# Fitting a helical minibinder to biotin carboxyl carrier protein

How does a binder grip a surface where greasy methionines and prolines lie among charged side chains and exposed backbone? It has to cover the nonpolar groups without leaving polar ones buried and unpaired. That is the problem at this site on the biotin carboxyl carrier protein of acetyl-CoA carboxylase.

Target sequence: MPEIRSPLPGSFYRRPAPGQPPFKEVGDKVEPGDVIGLVEVMKSFNEIRADVAGTILSFAVEDEEPVMAGAVLVELEG

Starting minibinder, 93 residues: LEELYQNLDELKNVLIQAIENNPGFTKKEFERNARDEYKTMYRMVKKYLTAMNGGRYTPEVKRAVERITDEVWYGSTYPSFKAKFEDVQRRHQ

Co-folded model of the target and the binder:
């Protein structure tokens, strides 16, 4: 089961800014390099990109939720 | 528990690097963001310890969350973080 995991700890965000649409939603296709979210520490926002192709099955964490390094963020259907 | 402490140490290193990469922080901005990062650490410890307790957030778990968060933050993370901020400030006066 392919997954997209966080490479660093921080706060997870599904959208580029408040009031804007999410980068991706459940059911969306992703390709390597597509941004699926951000992880933030000290107002430094790090883009989280897909490293494999797939269709988003679910988001394993909620918007603004803290994540540890290695945490599953997105589950894909291959 | 070892996994939690490893991740809290990694968080400290990421916080320190963020300060090095952002020399424009004022003292007020630093203090505000430090308070926010304490809350993030608290929520991270809470999430981890609650999961270790079968998803149950008991008074005992709450006490452990507070103890561990305060020990790590005030004993290591914040002092290192503040020292880095002060060093960056001196270099850019």
């Amino acid at each position: 089961m392919p997954e997209i995991r966080s490479p660093l700890p921080g706060s997870f965000y599904r959208r580029p800014a408040p009031g804007q649409p999410p980068f991706k939603e459940v059911g969306d296709k992703v390709e390597p390099g597509d941004v699926i979210g951000l992880v933030e520490v000290m107002k430094s926002f790090n883009e989280i990109r897909a490293d494999v192709a797939g269709t988003i099955l679910s988001f394993a964490v909620e918007d603004e939720e803290p994540v540890m390094a290695g945490a599953v963020l997105v589950e894909l259907e291959g | 528990l070892e996994e939690l402490y490893q991740n809290l140490d990694e968080l400290k290193n990421v916080l320190i690097q963020a300060i090095e990469n952002n020399p424009g922080f004022t003292k007020k901005e630093f203090e505000r963001n430090a308070r926010d990062e304490y809350k993030t650490m608290y929520r991270m410890v809470k999430k981890y310890l609650t999961a270790m307790n079968g998803g149950r957030y008991t008074p005992e778990v709450k006490r452990a969350v507070e103890r561990i968060t305060d020990e790590v933050w005030y004993g290591s993370t914040y002092p290192s973080f503040k020292a880095k901020f002060e060093d960056v400030q001196r270099r850019h006066q």

Every structure and effect on binding here is computed, not measured. Each step makes one swap in the parent, the best design so far, and only an improvement is carried forward. Residues belong to the binder unless marked as the target's.

## The middle of helix 2

Problem: Glu37 lies against the target's Met42 and hydrogen-bonds to its backbone, close to the like-charged target Glu40. Does arginine in place of Glu37 improve recognition?

Solution: No, predicted recognition worsens sharply. No reliable bound arrangement emerges. Arginine could pair with the target's Glu40, but that apparently cannot make up for glutamate's fit against the backbone.

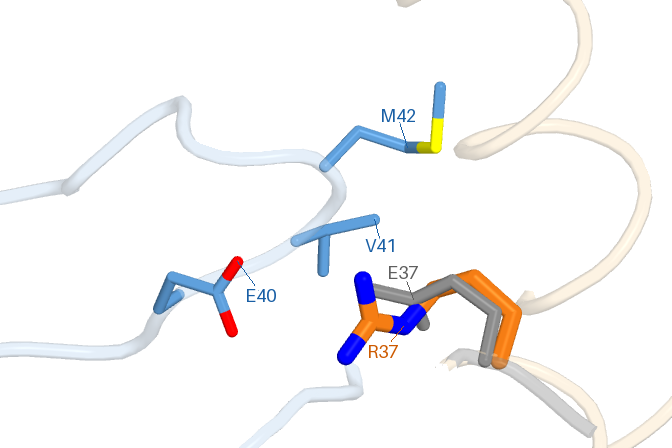
Arginine (orange) in place of Glu37 (gray), with the target's Glu40, Val41 and Met42 in blue. These views use one predicted model apiece and draw its polar contacts as dashes; the text follows the consensus of the predictions, so the two can differ.

Problem: Met44 rests on the target's Met68. How does arginine in place of Met44 stack up against the parent?

Solution: Far behind it in predicted binding. The binder's placement becomes uncertain, probably because a charge is costly to bury on this nonpolar patch.

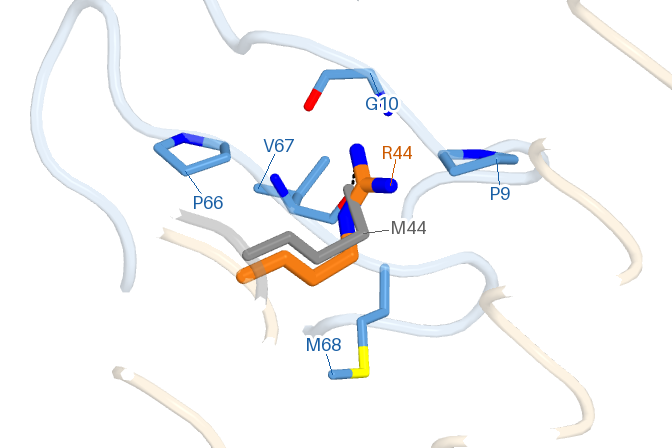
Arginine in place of Met44, with the target's Pro9, Gly10, Pro66, Val67 and Met68.

Problem: Does lysine in place of Glu37, the backbone partner of the target's Met42, give better affinity than the parent has?

Solution: No, predicted affinity is much poorer. The complex cannot be modelled with confidence. With arginine also failing, the nearby target Glu40 seems a poor reason to put a positive charge here.

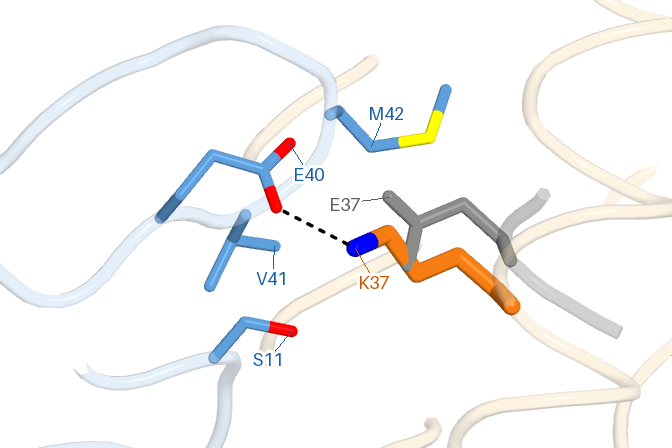
Lysine in place of Glu37, with the target's Ser11, Glu40, Val41 and Met42.

## Side chains with little target contact

Problem: Ile16, in helix 1, makes no lasting contact with the target. Can I order alanine in place of Ile16 without losing binding?

Solution: Yes, binding is expected to hold steady. Alanine also stays clear of the target, which may explain the tolerance. Glu3 picks up the target's Met68, but the parent stays.

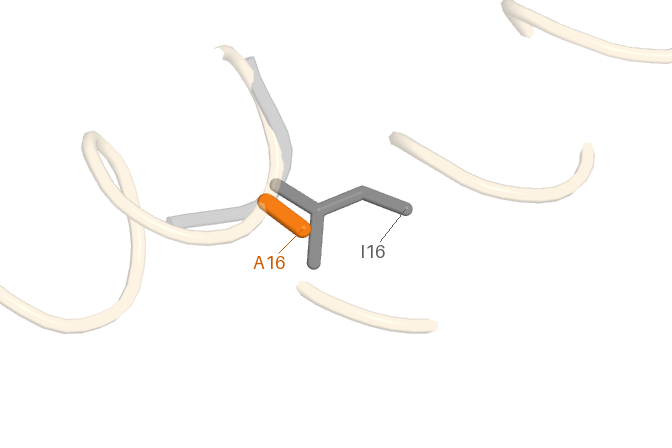
Alanine in place of Ile16, with no target residue near enough to draw.

Problem: Thr40, in helix 2, only grazes the target's Ser11 and Pro66. What does tyrosine in place of Thr40 do to binding?

Solution: It weakens predicted binding. The binder finds no clear position, perhaps because the gap is too narrow for an aromatic ring.

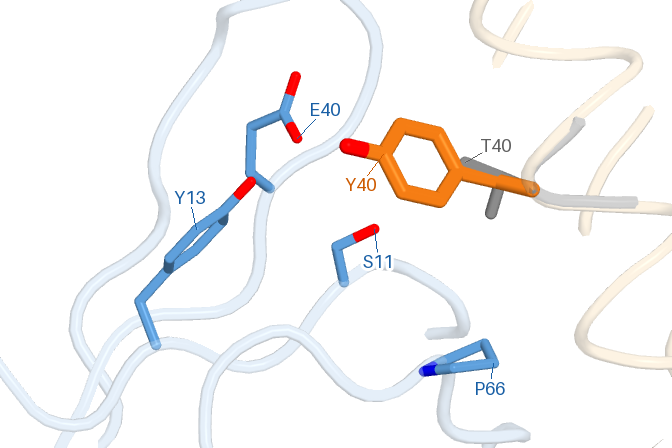
Tyrosine in place of Thr40, with the target's Ser11, Tyr13, Glu40 and Pro66.

## Around the target's Met42

Problem: Phe25, in a loop, leans on the target's Met42. Does binding survive tryptophan in place of Phe25 intact?

Solution: No, it is predicted to weaken. The new contacts are uncertain, though the larger ring may crowd the methionine.

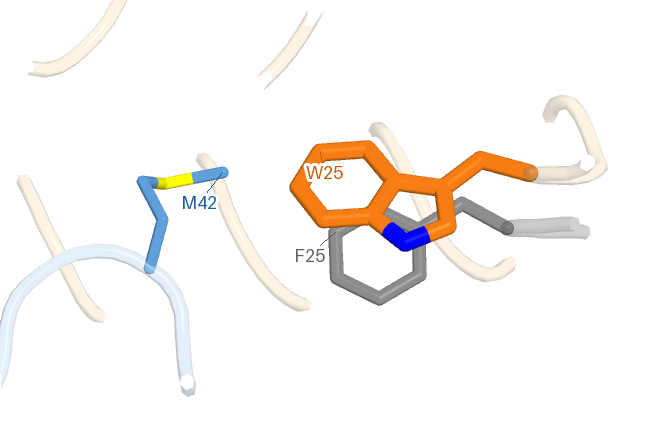
Tryptophan in place of Phe25, with the target's Met42.

Problem: Does isoleucine in place of Phe25, at that same contact with the target's Met42, improve recognition?

Solution: No, modelled recognition is about the same, so phenylalanine stays. Isoleucine merely brushes the methionine, suggesting that this position tolerates lost bulk better than added bulk.

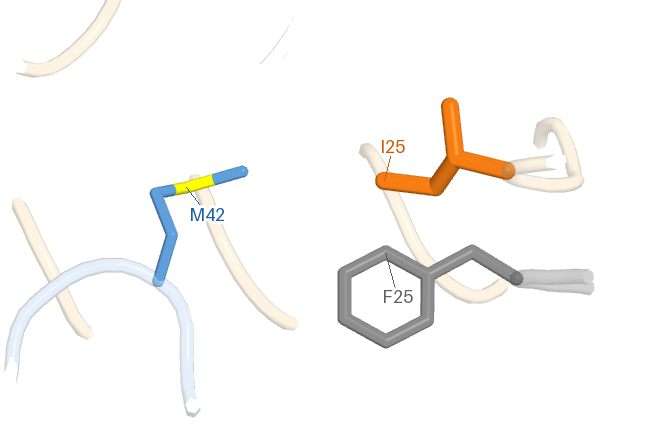
Isoleucine in place of Phe25, with the target's Met42.

Problem: Asn33, in helix 2, sits against the target's Met42 and Lys43. How does tryptophan in place of Asn33 compare with the parent?

Solution: It falls far behind in computed binding. No convincing complex forms, plausibly because a large ring cannot occupy the place of a small polar amide.

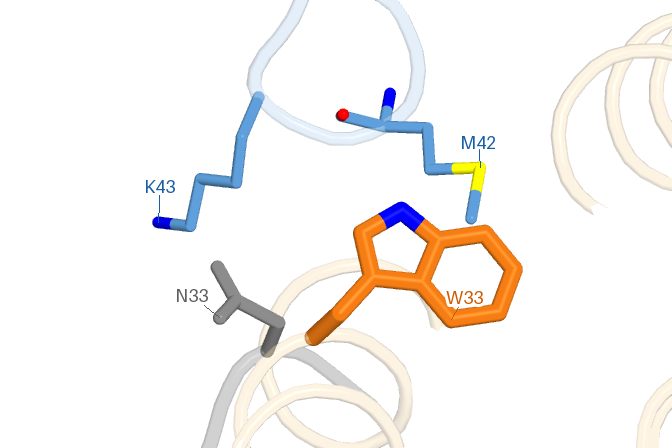
Tryptophan in place of Asn33, with the target's Met42 and Lys43.

## Beside the target's Pro9

Problem: Glu10, in helix 1, touches the target's Pro9. Does tyrosine in place of Glu10 give better affinity?

Solution: Yes, predicted affinity is better, and this becomes the parent. Tyr10 covers the target's Leu8, Pro9 and Ala69 and hydrogen-bonds to the backbone of its Pro7, while Glu3 reaches the target's Met68. A ring probably suits this nonpolar surface better than a carboxylate.

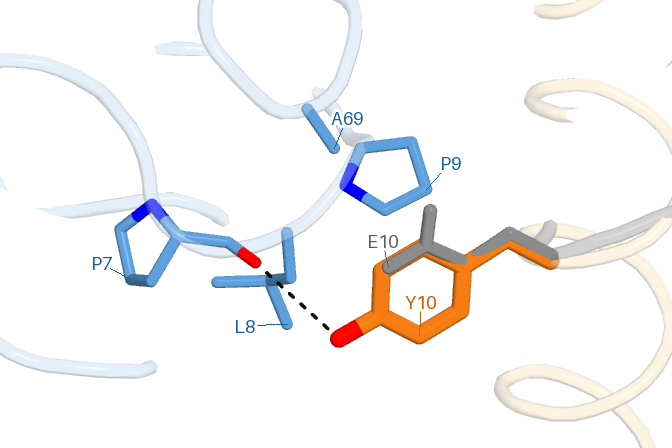
Tyrosine in place of Glu10, with the target's Pro7, Leu8, Pro9 and Ala69.

Problem: Tyr10 now bonds to the target's Pro7 and covers its Leu8, Pro9 and Ala69. Can I order methionine in place of Tyr10 without losing binding?

Solution: Yes, predicted binding holds steady, though tyrosine stays. Methionine keeps only the target's Pro9 and Ala69, and Asn33 slips off the target's Lys43. Nonpolar coverage therefore seems to matter more than the hydrogen bond.

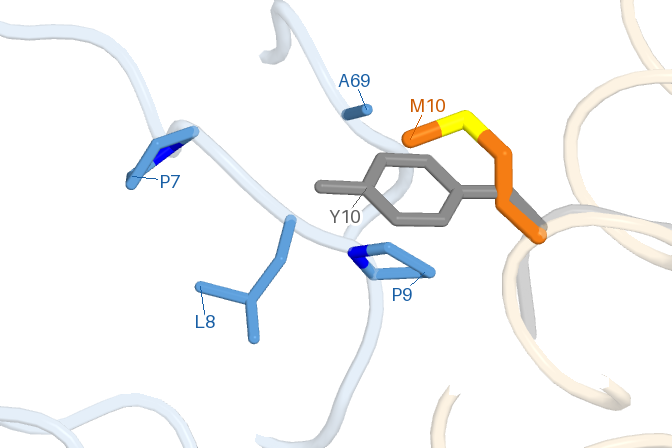
Methionine in place of Tyr10, with the target's Pro7, Leu8, Pro9 and Ala69.

## Along the faces of helices 1 and 2

Problem: Lys47, in helix 2, lies along the target's Glu65, forms a salt bridge with it and hydrogen-bonds to the target's Pro66 backbone. What does tyrosine in place of Lys47 do?

Solution: It greatly weakens predicted binding. No dependable placement remains, likely because tyrosine cannot supply the positive charge that this acidic edge favors.

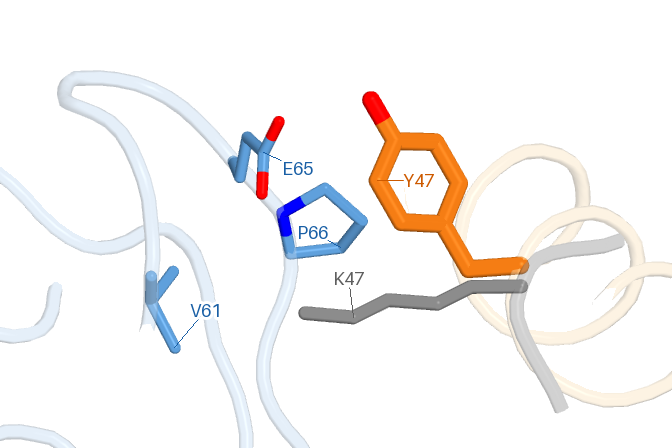
Tyrosine in place of Lys47, with the target's Val61, Glu65 and Pro66.

Problem: Asn33 still meets the target's Met42 and Lys43. Does binding survive valine in place of Asn33?

Solution: No, modelled binding weakens severely, leaving the contacts unresolved. Since small valine fails as tryptophan does, size alone is an unlikely explanation. Asparagine's polarity or shape may be needed.

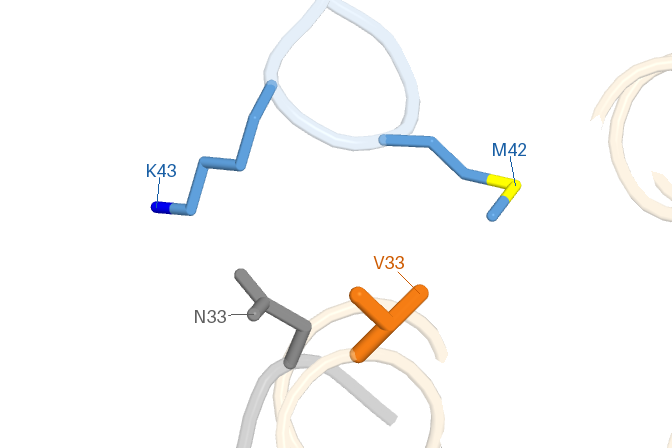
Valine in place of Asn33, with the target's Met42 and Lys43.

Problem: In this parent, Leu11 of helix 1 nestles against the target's Pro9 and Val41. Does serine in place of Leu11 improve recognition?

Solution: No, predicted recognition worsens. Serine keeps the target's Pro9 but loses its Val41. Among other shifts, Val14 takes over the target's Leu8 from Tyr10. A short polar side chain probably leaves this greasy spot underfilled.

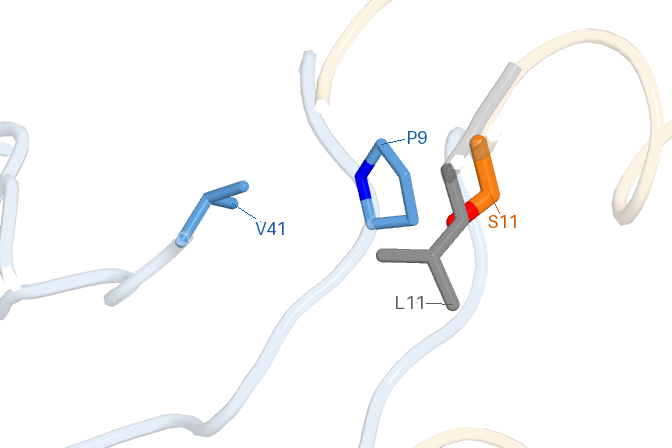
Serine in place of Leu11, with the target's Pro9 and Val41.

Problem: Glu37 still holds the backbone of the target's Met42, near its Glu40. How does histidine in place of Glu37 stack up?

Solution: Behind the parent in predicted binding. Histidine loses the hydrogen bond and scarcely reaches the target's Met42. Elsewhere, Tyr10 loses its backbone bond and Arg32 approaches the like-charged target Lys43. All the replacements suggest that glutamate's fit outweighs any repulsion.

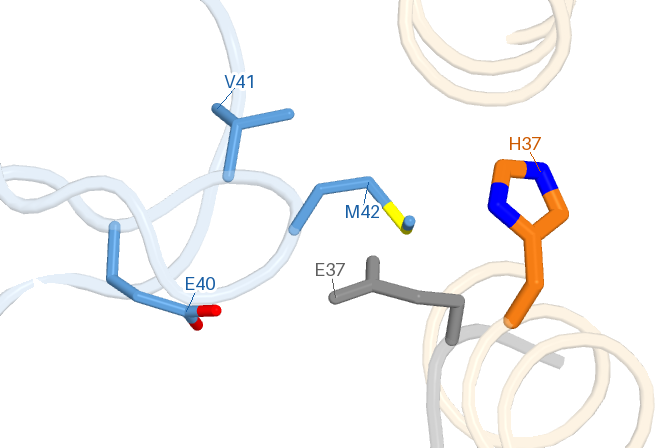
Histidine in place of Glu37, with the target's Glu40, Val41 and Met42.

Problem: Asn7, in helix 1, touches the target's Met68 and Ala69 and hydrogen-bonds to the latter's backbone. Does histidine in place of Asn7 give better affinity?

Solution: Yes, computed affinity improves, and the swap is kept. His7 touches only the target's Met68, while Glu3 and Tyr10 lose contacts, including tyrosine's hydrogen bond. Met44, however, gains the target's Pro9 and Gly10. That repacking may be the benefit, as histidine's own contacts do not explain it.

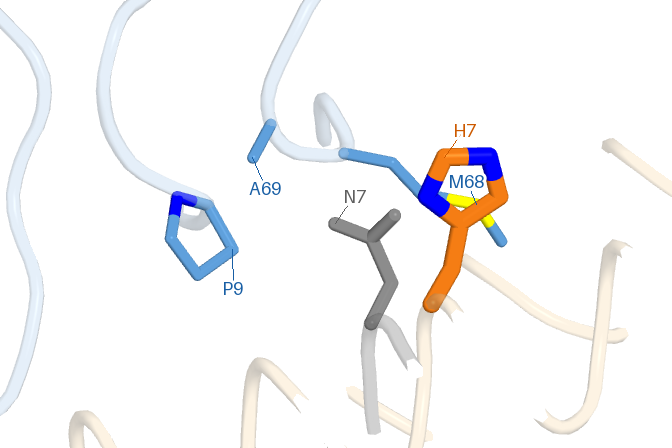
Histidine in place of Asn7, with the target's Pro9, Met68 and Ala69.

## The nonpolar lining of the interface

Problem: Phe81 reaches from helix 4 to the target's Met42. Can I order leucine in place of Phe81 without losing binding?

Solution: Yes, binding is expected to improve, and this becomes the parent. Leu81 has no persistent target contact, but Phe30 now meets the target's Met42. The smaller side chain may let its neighbors settle around the methionine.

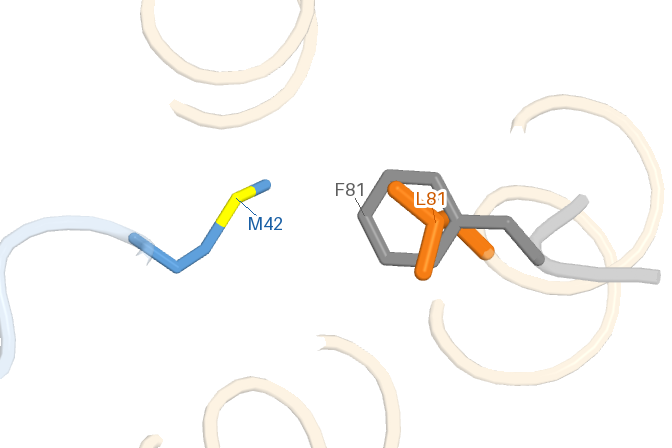
Leucine in place of Phe81, with the target's Met42.

Problem: Leu15, in helix 1, presses on the target's Val41 and Met42. What does alanine in place of Leu15 do?

Solution: It strengthens predicted binding and is carried forward. Alanine hardly touches either residue, but Leu11 regains the target's Val41, Tyr10 recovers its bond to the target's Pro7, and Thr40 hydrogen-bonds to the target's Ser11. Less bulk may let both helices seat better.

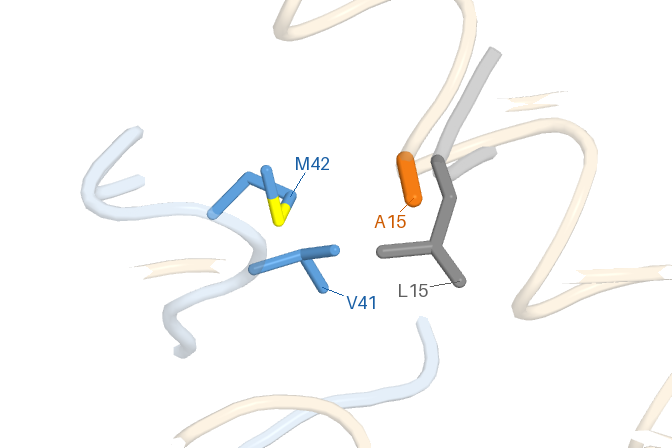
Alanine in place of Leu15, with the target's Val41 and Met42.

Problem: Met44 now lies on the target's Pro9, Gly10 and Pro66. Does binding survive phenylalanine in place of Met44 intact?

Solution: No, predicted binding drops steeply. The ring contacts the target's Pro66, Val67 and Met68, abandoning its Pro9 and Gly10. Being nonpolar seems insufficient here without methionine's slim, flexible shape.

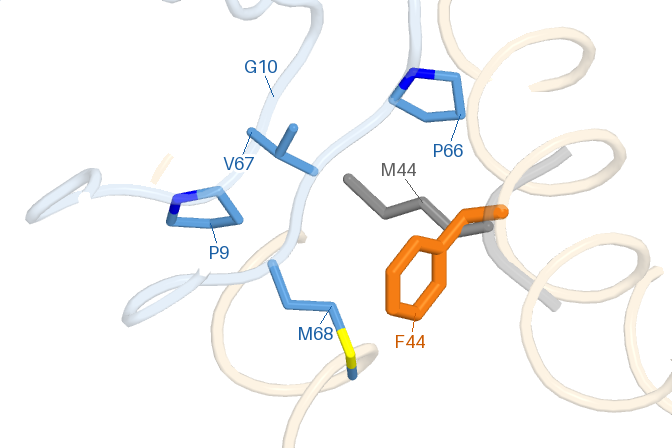
Phenylalanine in place of Met44, with the target's Pro9, Gly10, Pro66, Val67 and Met68.

Problem: Leu11 spans the target's Pro9 and Val41. Does isoleucine in place of Leu11 improve recognition?

Solution: No, modelled recognition is far worse. Like serine, isoleucine loses the target's Val41. Met44 also shifts from the target's Pro9 and Gly10 to its Val67 and Met68. Branching nearer the backbone probably spoils the fit.

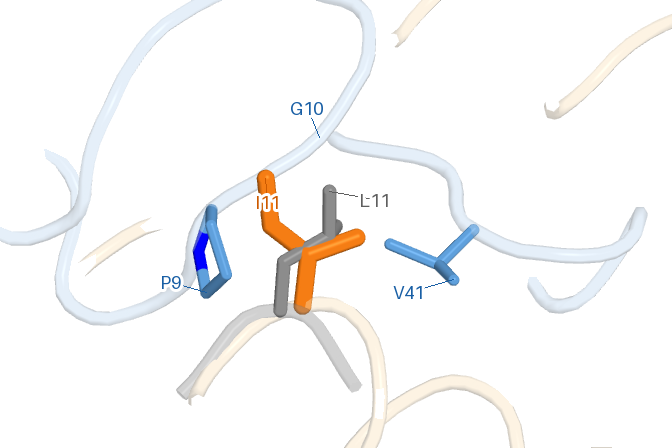
Isoleucine in place of Leu11, with the target's Pro9, Gly10 and Val41.

## The whole interface

The best design carries histidine in place of Asn7, tyrosine in place of Glu10, alanine in place of Leu15 and leucine in place of Phe81. Its predicted binding is far better than the start's, and its interface is modelled with confidence.

Final sequence: LEELYQHLDYLKNVAIQAIENNPGFTKKEFERNARDEYKTMYRMVKKYLTAMNGGRYTPEVKRAVERITDEVWYGSTYPSLKAKFEDVQRRHQ

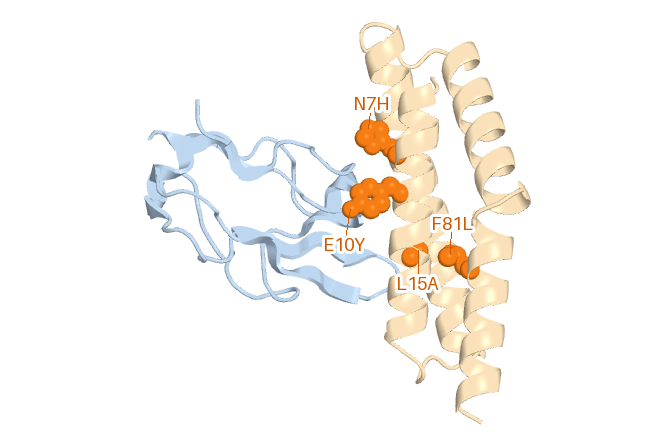
The final complex, with the target pale blue, the binder pale orange and side chains that differ from the start as orange spheres.

What does this target want? The predictions favor closely fitted nonpolar cover over the target's Pro9: tyrosine or methionine at binder position 10, leucine at 11 and flexible methionine at 44, with His7 and Tyr48 on the target's Met68. Ile19, Phe25 and Phe30 surround the target's Met42, where smaller side chains at binder positions 15 and 81 are favored.

They also favor keeping the polar residues of helix 2: Asn33 beside the target's Met42 and Lys43, Glu37 on that methionine's backbone, compact Thr40 at the target's Ser11, and Lys47 paired with the target's Glu65. Arg43 bonds to the backbone of the target's Glu64, though no swap tests it.

The predictions argue against larger rings at binder positions 25, 33, 40, 44 and 47, valine at 33, serine or isoleucine at 11, and positive charge at 37 or 44, even where a nearby acid makes it tempting.